The binder, a nanobody, covered a face of a bacterial DUF4412 domain-containing protein made up of largely hydrophobic strands, an acidic loop and the C-terminal tail. All structures were predictions, and every binding outcome was computed from them rather than measured.

Target sequence: MLVIITLAGWLGAGLAQAGEFSALTLTREREATVPGKIYVKDAKMRQEFSDEEGRTITILRPDKKVIWVILPQSRIYMEVPLKAGWPGQFLQIPPNAREKRLVGNERLSGYDTQKYEVSVPARGGLEKQTFWVAAKLGMPIKVVVPARKFSIEYKNIKEGGVADRLFELPPGYQKSTKPALEQ

Starting nanobody: QVQLQESGGGLVQAGGSLRLSCAASGRTLSLYAIGWFRKAPGKEREFVAAILLITDETYYADSVKGRFAFSRDNAKNTVYLQMNSLKPEDTAVYYCVAIHLSHIDRPNNDKYRYWGQGTQVTVSS

A model of the two together, with the target as the first chain:
Amino acid sequence: MLVIITLAGWLGAGLAQAGEFSALTLTREREATVPGKIYVKDAKMRQEFSDEEGRTITILRPDKKVIWVILPQSRIYMEVPLKAGWPGQFLQIPPNAREKRLVGNERLSGYDTQKYEVSVPARGGLEKQTFWVAAKLGMPIKVVVPARKFSIEYKNIKEGGVADRLFELPPGYQKSTKPALEQ
Amino acid sequence: QVQLQESGGGLVQAGGSLRLSCAASGRTLSLYAIGWFRKAPGKEREFVAAILLITDETYYADSVKGRFAFSRDNAKNTVYLQMNSLKPEDTAVYYCVAIHLSHIDRPNNDKYRYWGQGTQVTVSS
């Protein structure tokens, strides 16, 4: 499960309040586990996902109102408009969450977190989600959604030292305007 | 391995609607594109629509734009194709396809595609 980014201005403001950091990510979705990395700086976010098929990189640029999807094996990128809407439940507890309940405290990856259970409106009713929020970083560092058999956790978190070039397009990549599924 | 199961086909009169489902199992589809192709007798298989699950960006063949629309249910790992204003020329077997984004723009990417078994859509005049 990947972060869905739908609000350029709102997501940008939320990430601008988050710290500058990098981390390893471990995403579980059903039977799959996908290791990756996340980088956050100046309201920009880079996520890298690696599995047995290859690497996929996303770069959120709220200042440009786009998401870049970078595909190293094809040496292409796609530019997708950053649409208005909820920036994704993995960057904060959704504002439309109901029944938000602090259920405990837990130290994860060297950070003190507050564990919240929430119910989020979703297709077909309410969906239970659990967030471990690290106040020092201004965002959750673990999320579990049982109905989707989904979790993501940040590990080996390092504050600062995030290079600006990580949020730029790599040289030598070609822009693709639609996927080559039509062939 | 990604396994795909289509459903929702059937017989409908022209102007009617159907909703196709593509249920996936095996792997997370977040790093995949999911699409639909259709095959009518005597015609080559043609592209219908696709969605990039990482961004929800959608793509439609010109012949179906404005009539067909995607939606999805992440809890069931299912993508839906709502087909409205159906025409007799939409009659075909519809196949769901999945491909990992790492392979999506590579030449000869057919060998990386996972296909469902197909579901028949018949539109009577």
């Amino acid at each position: 499960m990947l972060v869905i980014i739908t609000l350029a201005g709102w997501l940008g403001a939320g990430l601008a309040q988050a710290g500058e950091f990098s981390a390893l990510t471990l995403t579980r979705e059903r039977e799959a586990t996908v290791p990756g990395k996340i980088y956050v700086k100046d309201a920009k976010m880079r996520q890298e996902f690696s599995d047995e098929e290859g690497r996929t990189i996303t770069i959120l640029r709220p200042d440009k109102k786009v998401i870049w999807v970078i595909l190293p094996q094809s040496r292409i990128y796609m530019e997708v408009p950053l649409k208005a809407g909820w920036p994704g439940q993995f960057l904060q507890i959704p504002p439309n969450a109901r029944e938000k309940r602090l259920v405990g405290n837990e130290r994860l990856s060297g950070y003190d977190t507050q564990k919240y259970e929430v119910s989020v409106p979703a297709r077909g009713g309410l969906e239970k989600q659990t967030f471990w929020v690290a106040a020092k970083l201004g965002m959750p560092i673990k999320v579990v959604v049982p109905a989707r058999k989904f979790s993501i956790e940040y590990k080996n978190i390092k504050e600062g030292g995030v290079a600006d070039r990580l949020f730029e397009l790599p040289p030598g990549y070609q822009k693709s305007t639609k996927p080559a599924l039509e062939q | 391995q990604v396994q795909l199961q289509e459903s929702g086909g059937g017989l409908v009169q022209a102007g009617g609607s159907l909703r196709l489902s593509c249920a996936a199992s095996g792997r997370t589809l977040s790093l995949y594109a999911i699409g639909w192709f259709r095959k009518a007798p005597g015609k080559e298989r043609e592209f219908v629509a696709a969605i990039l699950l990482i961004t929800d960006e959608t793509y439609y063949a010109d012949s179906v734009k404005g009539r067909f629309a995607f939606s999805r249910d992440n809890a069931k790992n299912t993508v839906y194709l709502q087909m409205n204003s159906l025409k007799p020329e939409d009659t075909a077997v519809y196949y769901c396809v999945a491909i990992h984004l790492s392979h999506i723009d590579r030449p000869n990417n057919d060998k990386y595609r996972y296909w469902g078994q197909g579901t028949q859509v018949t539109v009577s005049s």

Numbering ran sequentially along each chain, without an antibody scheme, and residues below belong to the binder unless assigned to the target. In the starting model, CDR1 and CDR2 lay across target Phe49, Thr56, Met78 and Val80, CDR3 met target Asp51 and Glu53, and framework Phe37 and Phe47 cradled target Leu181 in the tail. Each step was built on and compared with the current lead, initially this design.

In step 1, the predicted grip of the Thr28Gly/Ala33Val/Ser102Ala variant tightened. In CDR1, Val33 packed against target Pro179 and Leu181, where alanine had only grazed the leucine, and Gly28 gave up a hydrogen bond to target Glu29. In CDR3, Ala102 traded hydrogen bonds to target Gln73 and Ser74 for packing on target Glu53, Gly54 and Gln73. Closer nonpolar fit may have outweighed the lost bonds, though no mutation was isolated. This variant became the current lead.

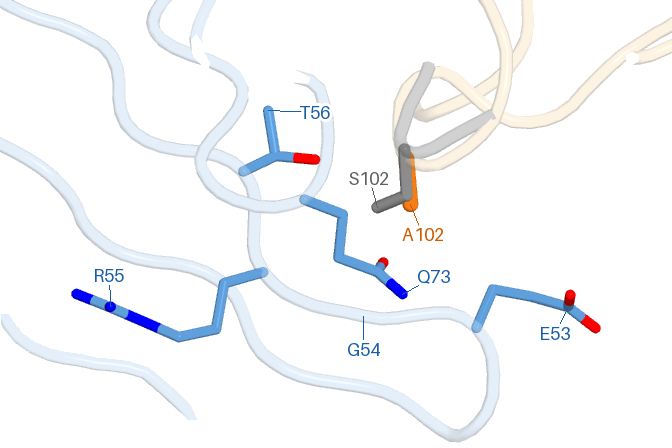
Ser102Ala near target Glu53, Gly54 and Gln73, with the old side chain gray, the new one orange and target residues blue. The close-ups each come from a single predicted structure, whose polar contacts are dashed; the discussion ignores those that don't recur across predictions.

When Gly35Arg/Leu101Glu was modeled in step 2, the complex was about as stable as before. Arg35 reached target Leu181 and bonded to its backbone, while CDR3 position 101 moved from target Leu71 to Met78. The pose shifted, separating Leu31 from target Phe49 and Phe37 from target Leu181. Gains and losses apparently cancelled, and the current lead was kept.

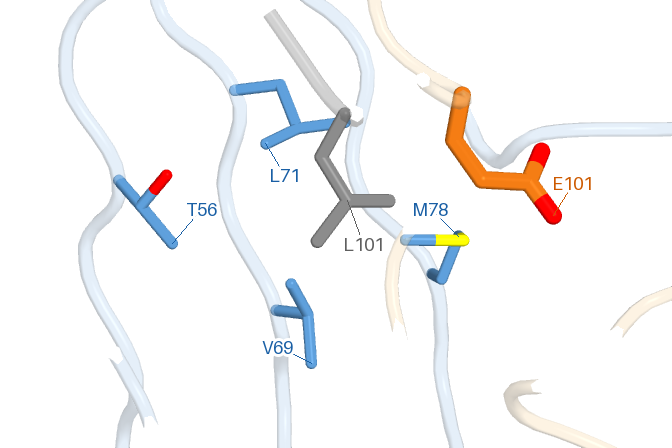
Leu101Glu with target Thr56, Val69, Leu71 and Met78.

For Val33Gln/Ile54Leu/Pro107Lys, step 3, the forecast was weaker binding. Gln33 kept its packing and added hydrogen bonds to the backbone of the target's tail, and position 107 stayed clear of the target. In CDR2, however, Leu54 exchanged target Phe49 for Val69, suggesting that side-chain shape mattered there as well as hydrophobicity.

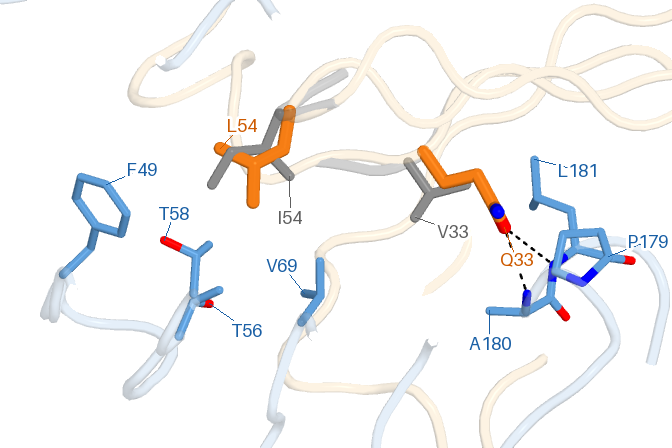
Ile54Leu and Val33Gln with target Phe49, Val69, Pro179 and Leu181.

In step 4, the Glu57Tyr/Arg106Gln variant gripped the target more firmly in the model. Tyr57 in CDR2 gave up a salt bridge to target Lys83 but covered target Pro81 as well as Val80, a nonpolar surface suited to an aromatic ring. Gln106 settled against target Gln73 and Ser74, whereas arginine had only brushed the tail, and framework Ala75 gained contact with target Ala147. Either mutation may have contributed, and both were carried forward in the new current lead.

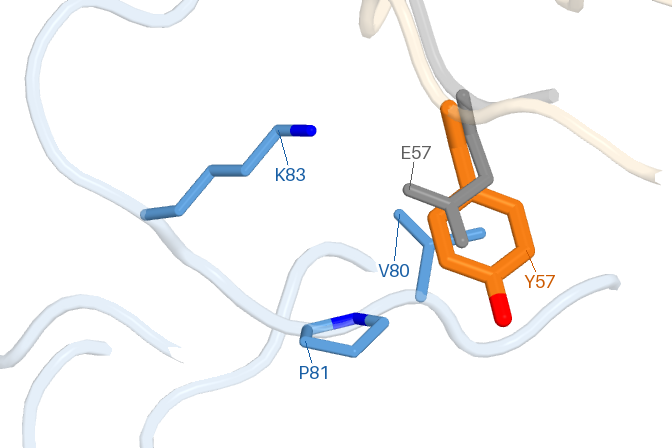
Glu57Tyr with target Val80, Pro81 and Lys83.

Modeling Gly26Asn/Thr55Met in step 5 destabilized the complex. Position 26 remained peripheral. Met55 kept threonine's contacts with target Ile67, Val80 and Trp86 and extended to target Thr58 and Val69, while Ala102 lost target Glu53. The contacts did not clearly explain the decline.

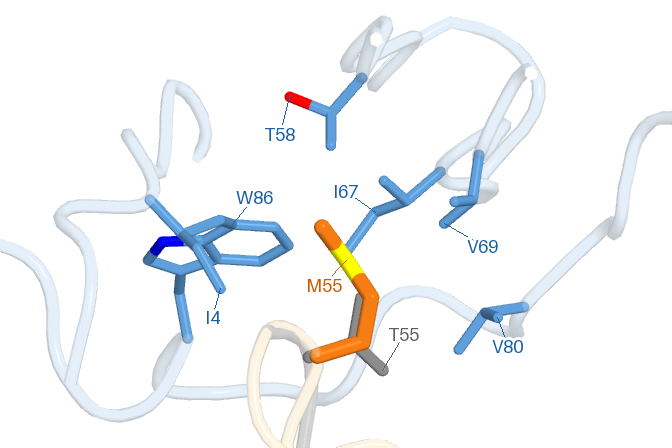
Thr55Met among target Thr58, Ile67, Val69, Val80 and Trp86.

Step 6, Gly26Ile/Leu31Gly, likely weakened binding. Ile26 found no lasting partner. Leu31 had packed against target Val34, Phe49 and Thr56, and glycine, having no side chain, left that patch vacant, the most plausible cost.

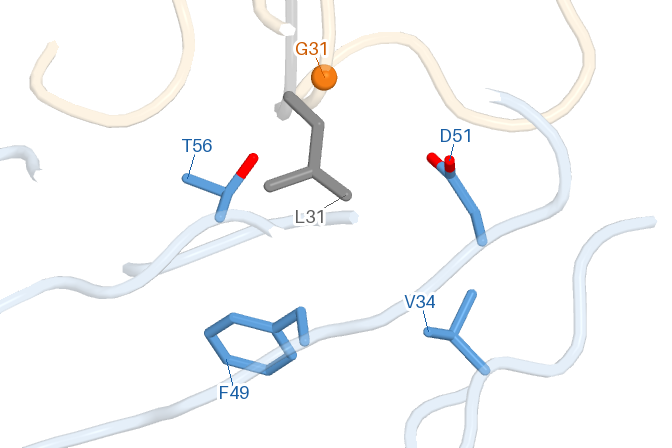
Leu31Gly with target Val34, Phe49 and Thr56.

In step 7, the predicted hold of Leu31Asn/Leu52Trp/Tyr57His loosened greatly. Asn31 offered a hydrogen bond to target Thr56 in place of leucine's hydrophobic packing, and His57 no longer covered target Pro81. Trp52 added target Leu71 to its contact with target Met78, but neighboring Ile54 and Thr55 lost target Phe49 and Ile67, respectively. Several nonpolar contacts thus failed together, so the loss could not be assigned to one mutation.

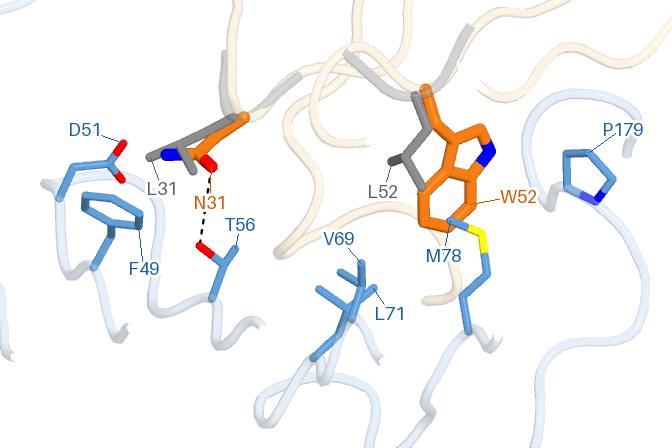
Leu31Asn and Leu52Trp with target Phe49, Thr56, Leu71 and Met78.

With Gly28Thr/Thr55Val/Asp105Leu in step 8, the modeled complex was less stable. Each new side chain gained packing: Thr28 on target Val34, Val55 on target Val69 and Leu105 on target Leu71. Yet Leu31 lost target Thr56, and framework Asn74 lost a backbone hydrogen bond to target Arg30, so the local gains may have disturbed the fit elsewhere.

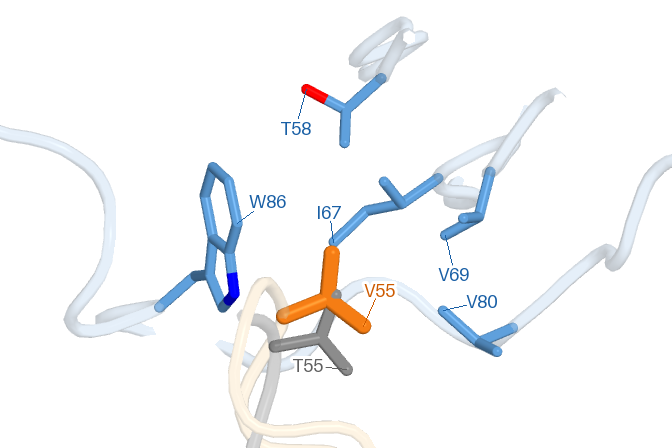
Thr55Val with target Ile67, Val69, Val80 and Trp86.

For Thr55Val/Asp105Gly/Tyr112His in step 9, the prediction was essentially unchanged binding. Val55 again reached target Val69, this time also bonding through the backbone to target Trp86. Gly105 traded packing on target Ile76 for a backbone hydrogen bond with target Gln183, and position 112 stayed out of contact. Valine at 55 therefore seemed tolerable, but the current lead was retained.

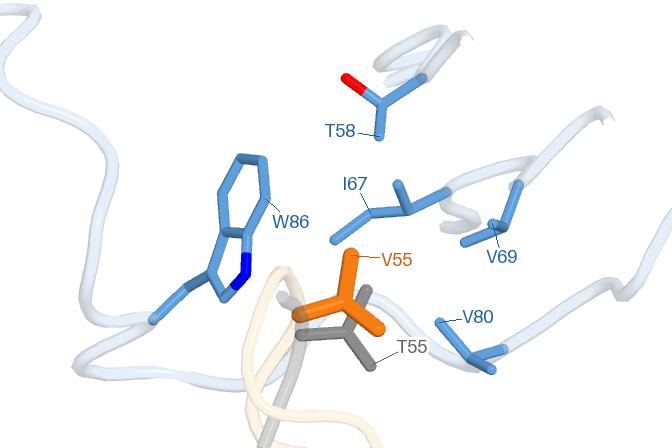
Thr55Val beside target Thr58, Val69 and Trp86.

In step 10, the computed grip of Arg27Phe/Tyr59Leu/Leu101Glu slackened. Phe27 could not replace arginine's salt bridge to target Glu52, Leu59 kept target Pro179 but lost Lys178, and Glu101 left target Leu71 for Thr56. Because Leu101Glu had appeared in step 2 without a net penalty, the other two mutations were the likelier causes.

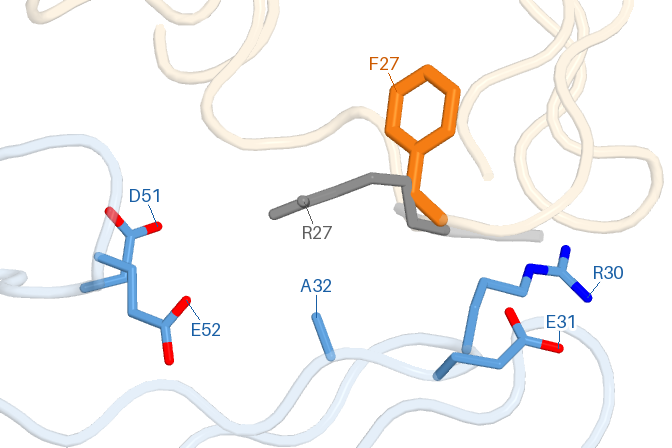
Arg27Phe with target Arg30, Glu31 and Glu52.

When Arg27Gln/Asp56Trp/Ala102His was modeled in step 11, the complex lost stability. Neutral Gln27 rested on target Ala32 and gave up the salt bridge, while Trp56 merely kept aspartate's contact with target Pro87. His102 added hydrogen bonds to target Thr56 and the backbone of target Arg55, but these evidently did not compensate, and Leu31 slipped off target Phe49.

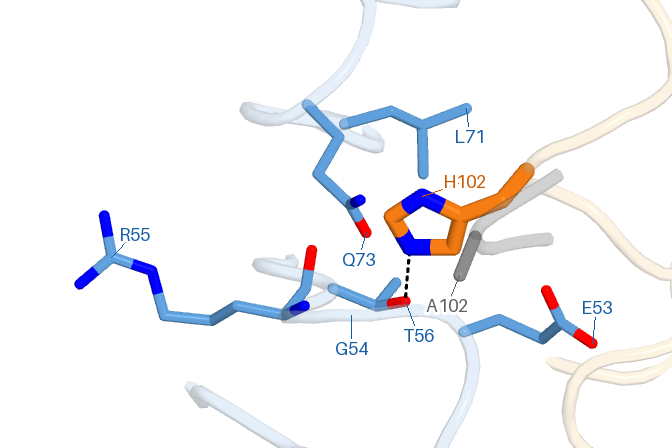
Ala102His with target Glu53, Gly54, Arg55, Thr56 and Leu71.

Step 12, Arg27Asn/Ile54Arg, was expected to bind more weakly. Asn27 lay against target Glu31 and Ala32, again without the salt bridge. Arg54 still touched target Phe49 and formed hydrogen bonds with target Gln47 and Trp86, but it brought a charge into a largely nonpolar site, and Thr55 lost target Ile67.

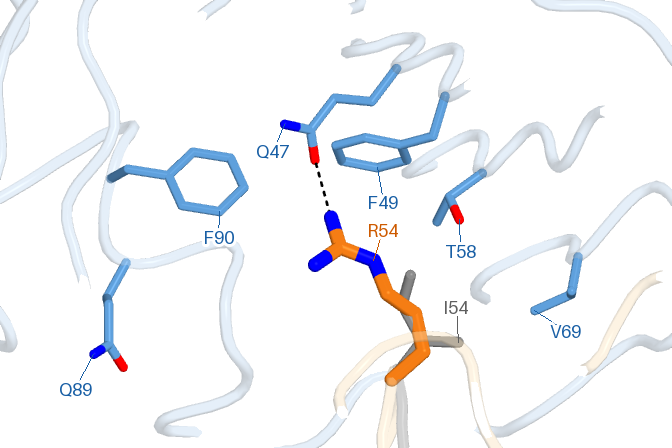
Ile54Arg with target Gln47, Phe49 and Val69.

In step 13, Gly28Ile/Asp56Ile held the target less tightly in the model. Ile28 made no lasting contact, while Ile56 added target Trp86 to Pro87. Framework Asp73 and Ala75 parted from target Arg123 and Ala147, respectively, hinting at an indirect effect on how the binder sat.

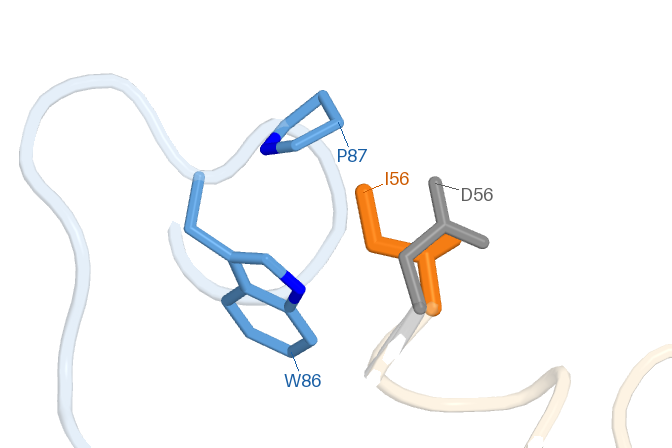
Asp56Ile with target Trp86 and Pro87.

Modeling Asp56Met/Ile104Thr in step 14 gave a less stable complex. Met56 only preserved the contact with target Pro87. Ile104 in CDR3 had packed on target Leu71 and made a backbone hydrogen bond with target Ser74; the smaller, more polar threonine lost both and touched target Ala180 instead, plausibly loosening the loop's anchorage.

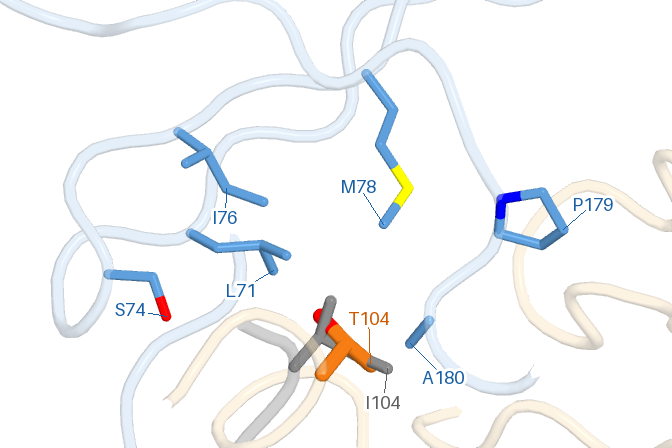
Ile104Thr with target Leu71, Ser74 and Ala180.

For Ile54Ser/Asp105Leu in step 15, the outlook was much weaker predicted binding. Ser54 made a backbone hydrogen bond with target Gln89 but abandoned target Phe49, and Leu105 touched target Ile76 just as aspartate had. The Arg27 salt bridge and some packing by Leu31 and Thr55 also disappeared, consistent with a small polar residue at 54 unsettling both CDR1 and CDR2.

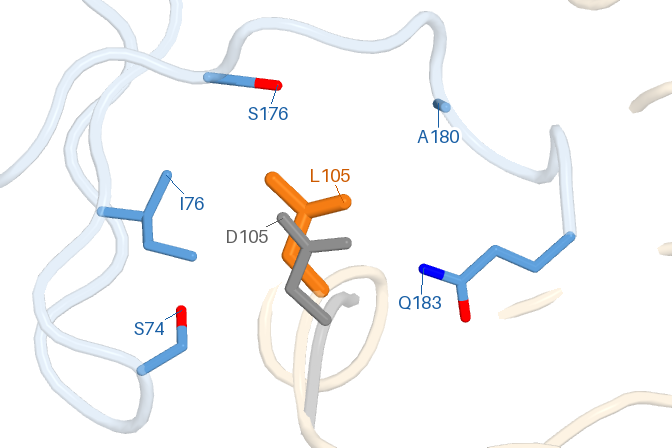
Asp105Leu with target Ser74, Ile76 and Ala180.

The best design overall came from step 4. It carried Thr28Gly/Ala33Val/Glu57Tyr/Ser102Ala/Arg106Gln, had a confidently modeled interface and was predicted to bind far better than the starting nanobody.

Final sequence: QVQLQESGGGLVQAGGSLRLSCAASGRGLSLYVIGWFRKAPGKEREFVAAILLITDYTYYADSVKGRFAFSRDNAKNTVYLQMNSLKPEDTAVYYCVAIHLAHIDQPNNDKYRYWGQGTQVTVSS

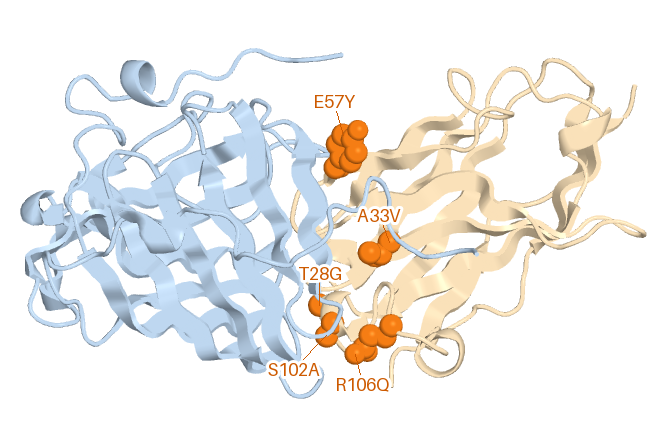
The whole final complex, with the target pale blue, the binder pale orange and side chains that differ from the start as orange spheres.

Although mutations were always tested in groups, the predictions favored a consistent arrangement. On the target's strands, they favored aliphatic Leu31 and Ile54 against target Phe49, aromatic Tyr57 over target Val80 and Pro81, and Ile104 against target Leu71, with a compact threonine or valine at 55. The tail, around target Pro179 and Leu181, was held by Val33, Phe37, Phe47 and Tyr59. The acidic loop suited a positive Arg27 opposite target Glu52, hydrogen bonds from His100 and His103, and a small Ala102. Gly28 and Gln106 accompanied the predicted gains.

The predictions disfavored designs that removed the charge at 27, put small or polar residues at 31, 54 or 104, enlarged Gly26 or Gly28, or placed hydrophobic residues at 56 or 105. Extra hydrogen bonds or packing generally brought no predicted benefit when they came at the expense of established contacts.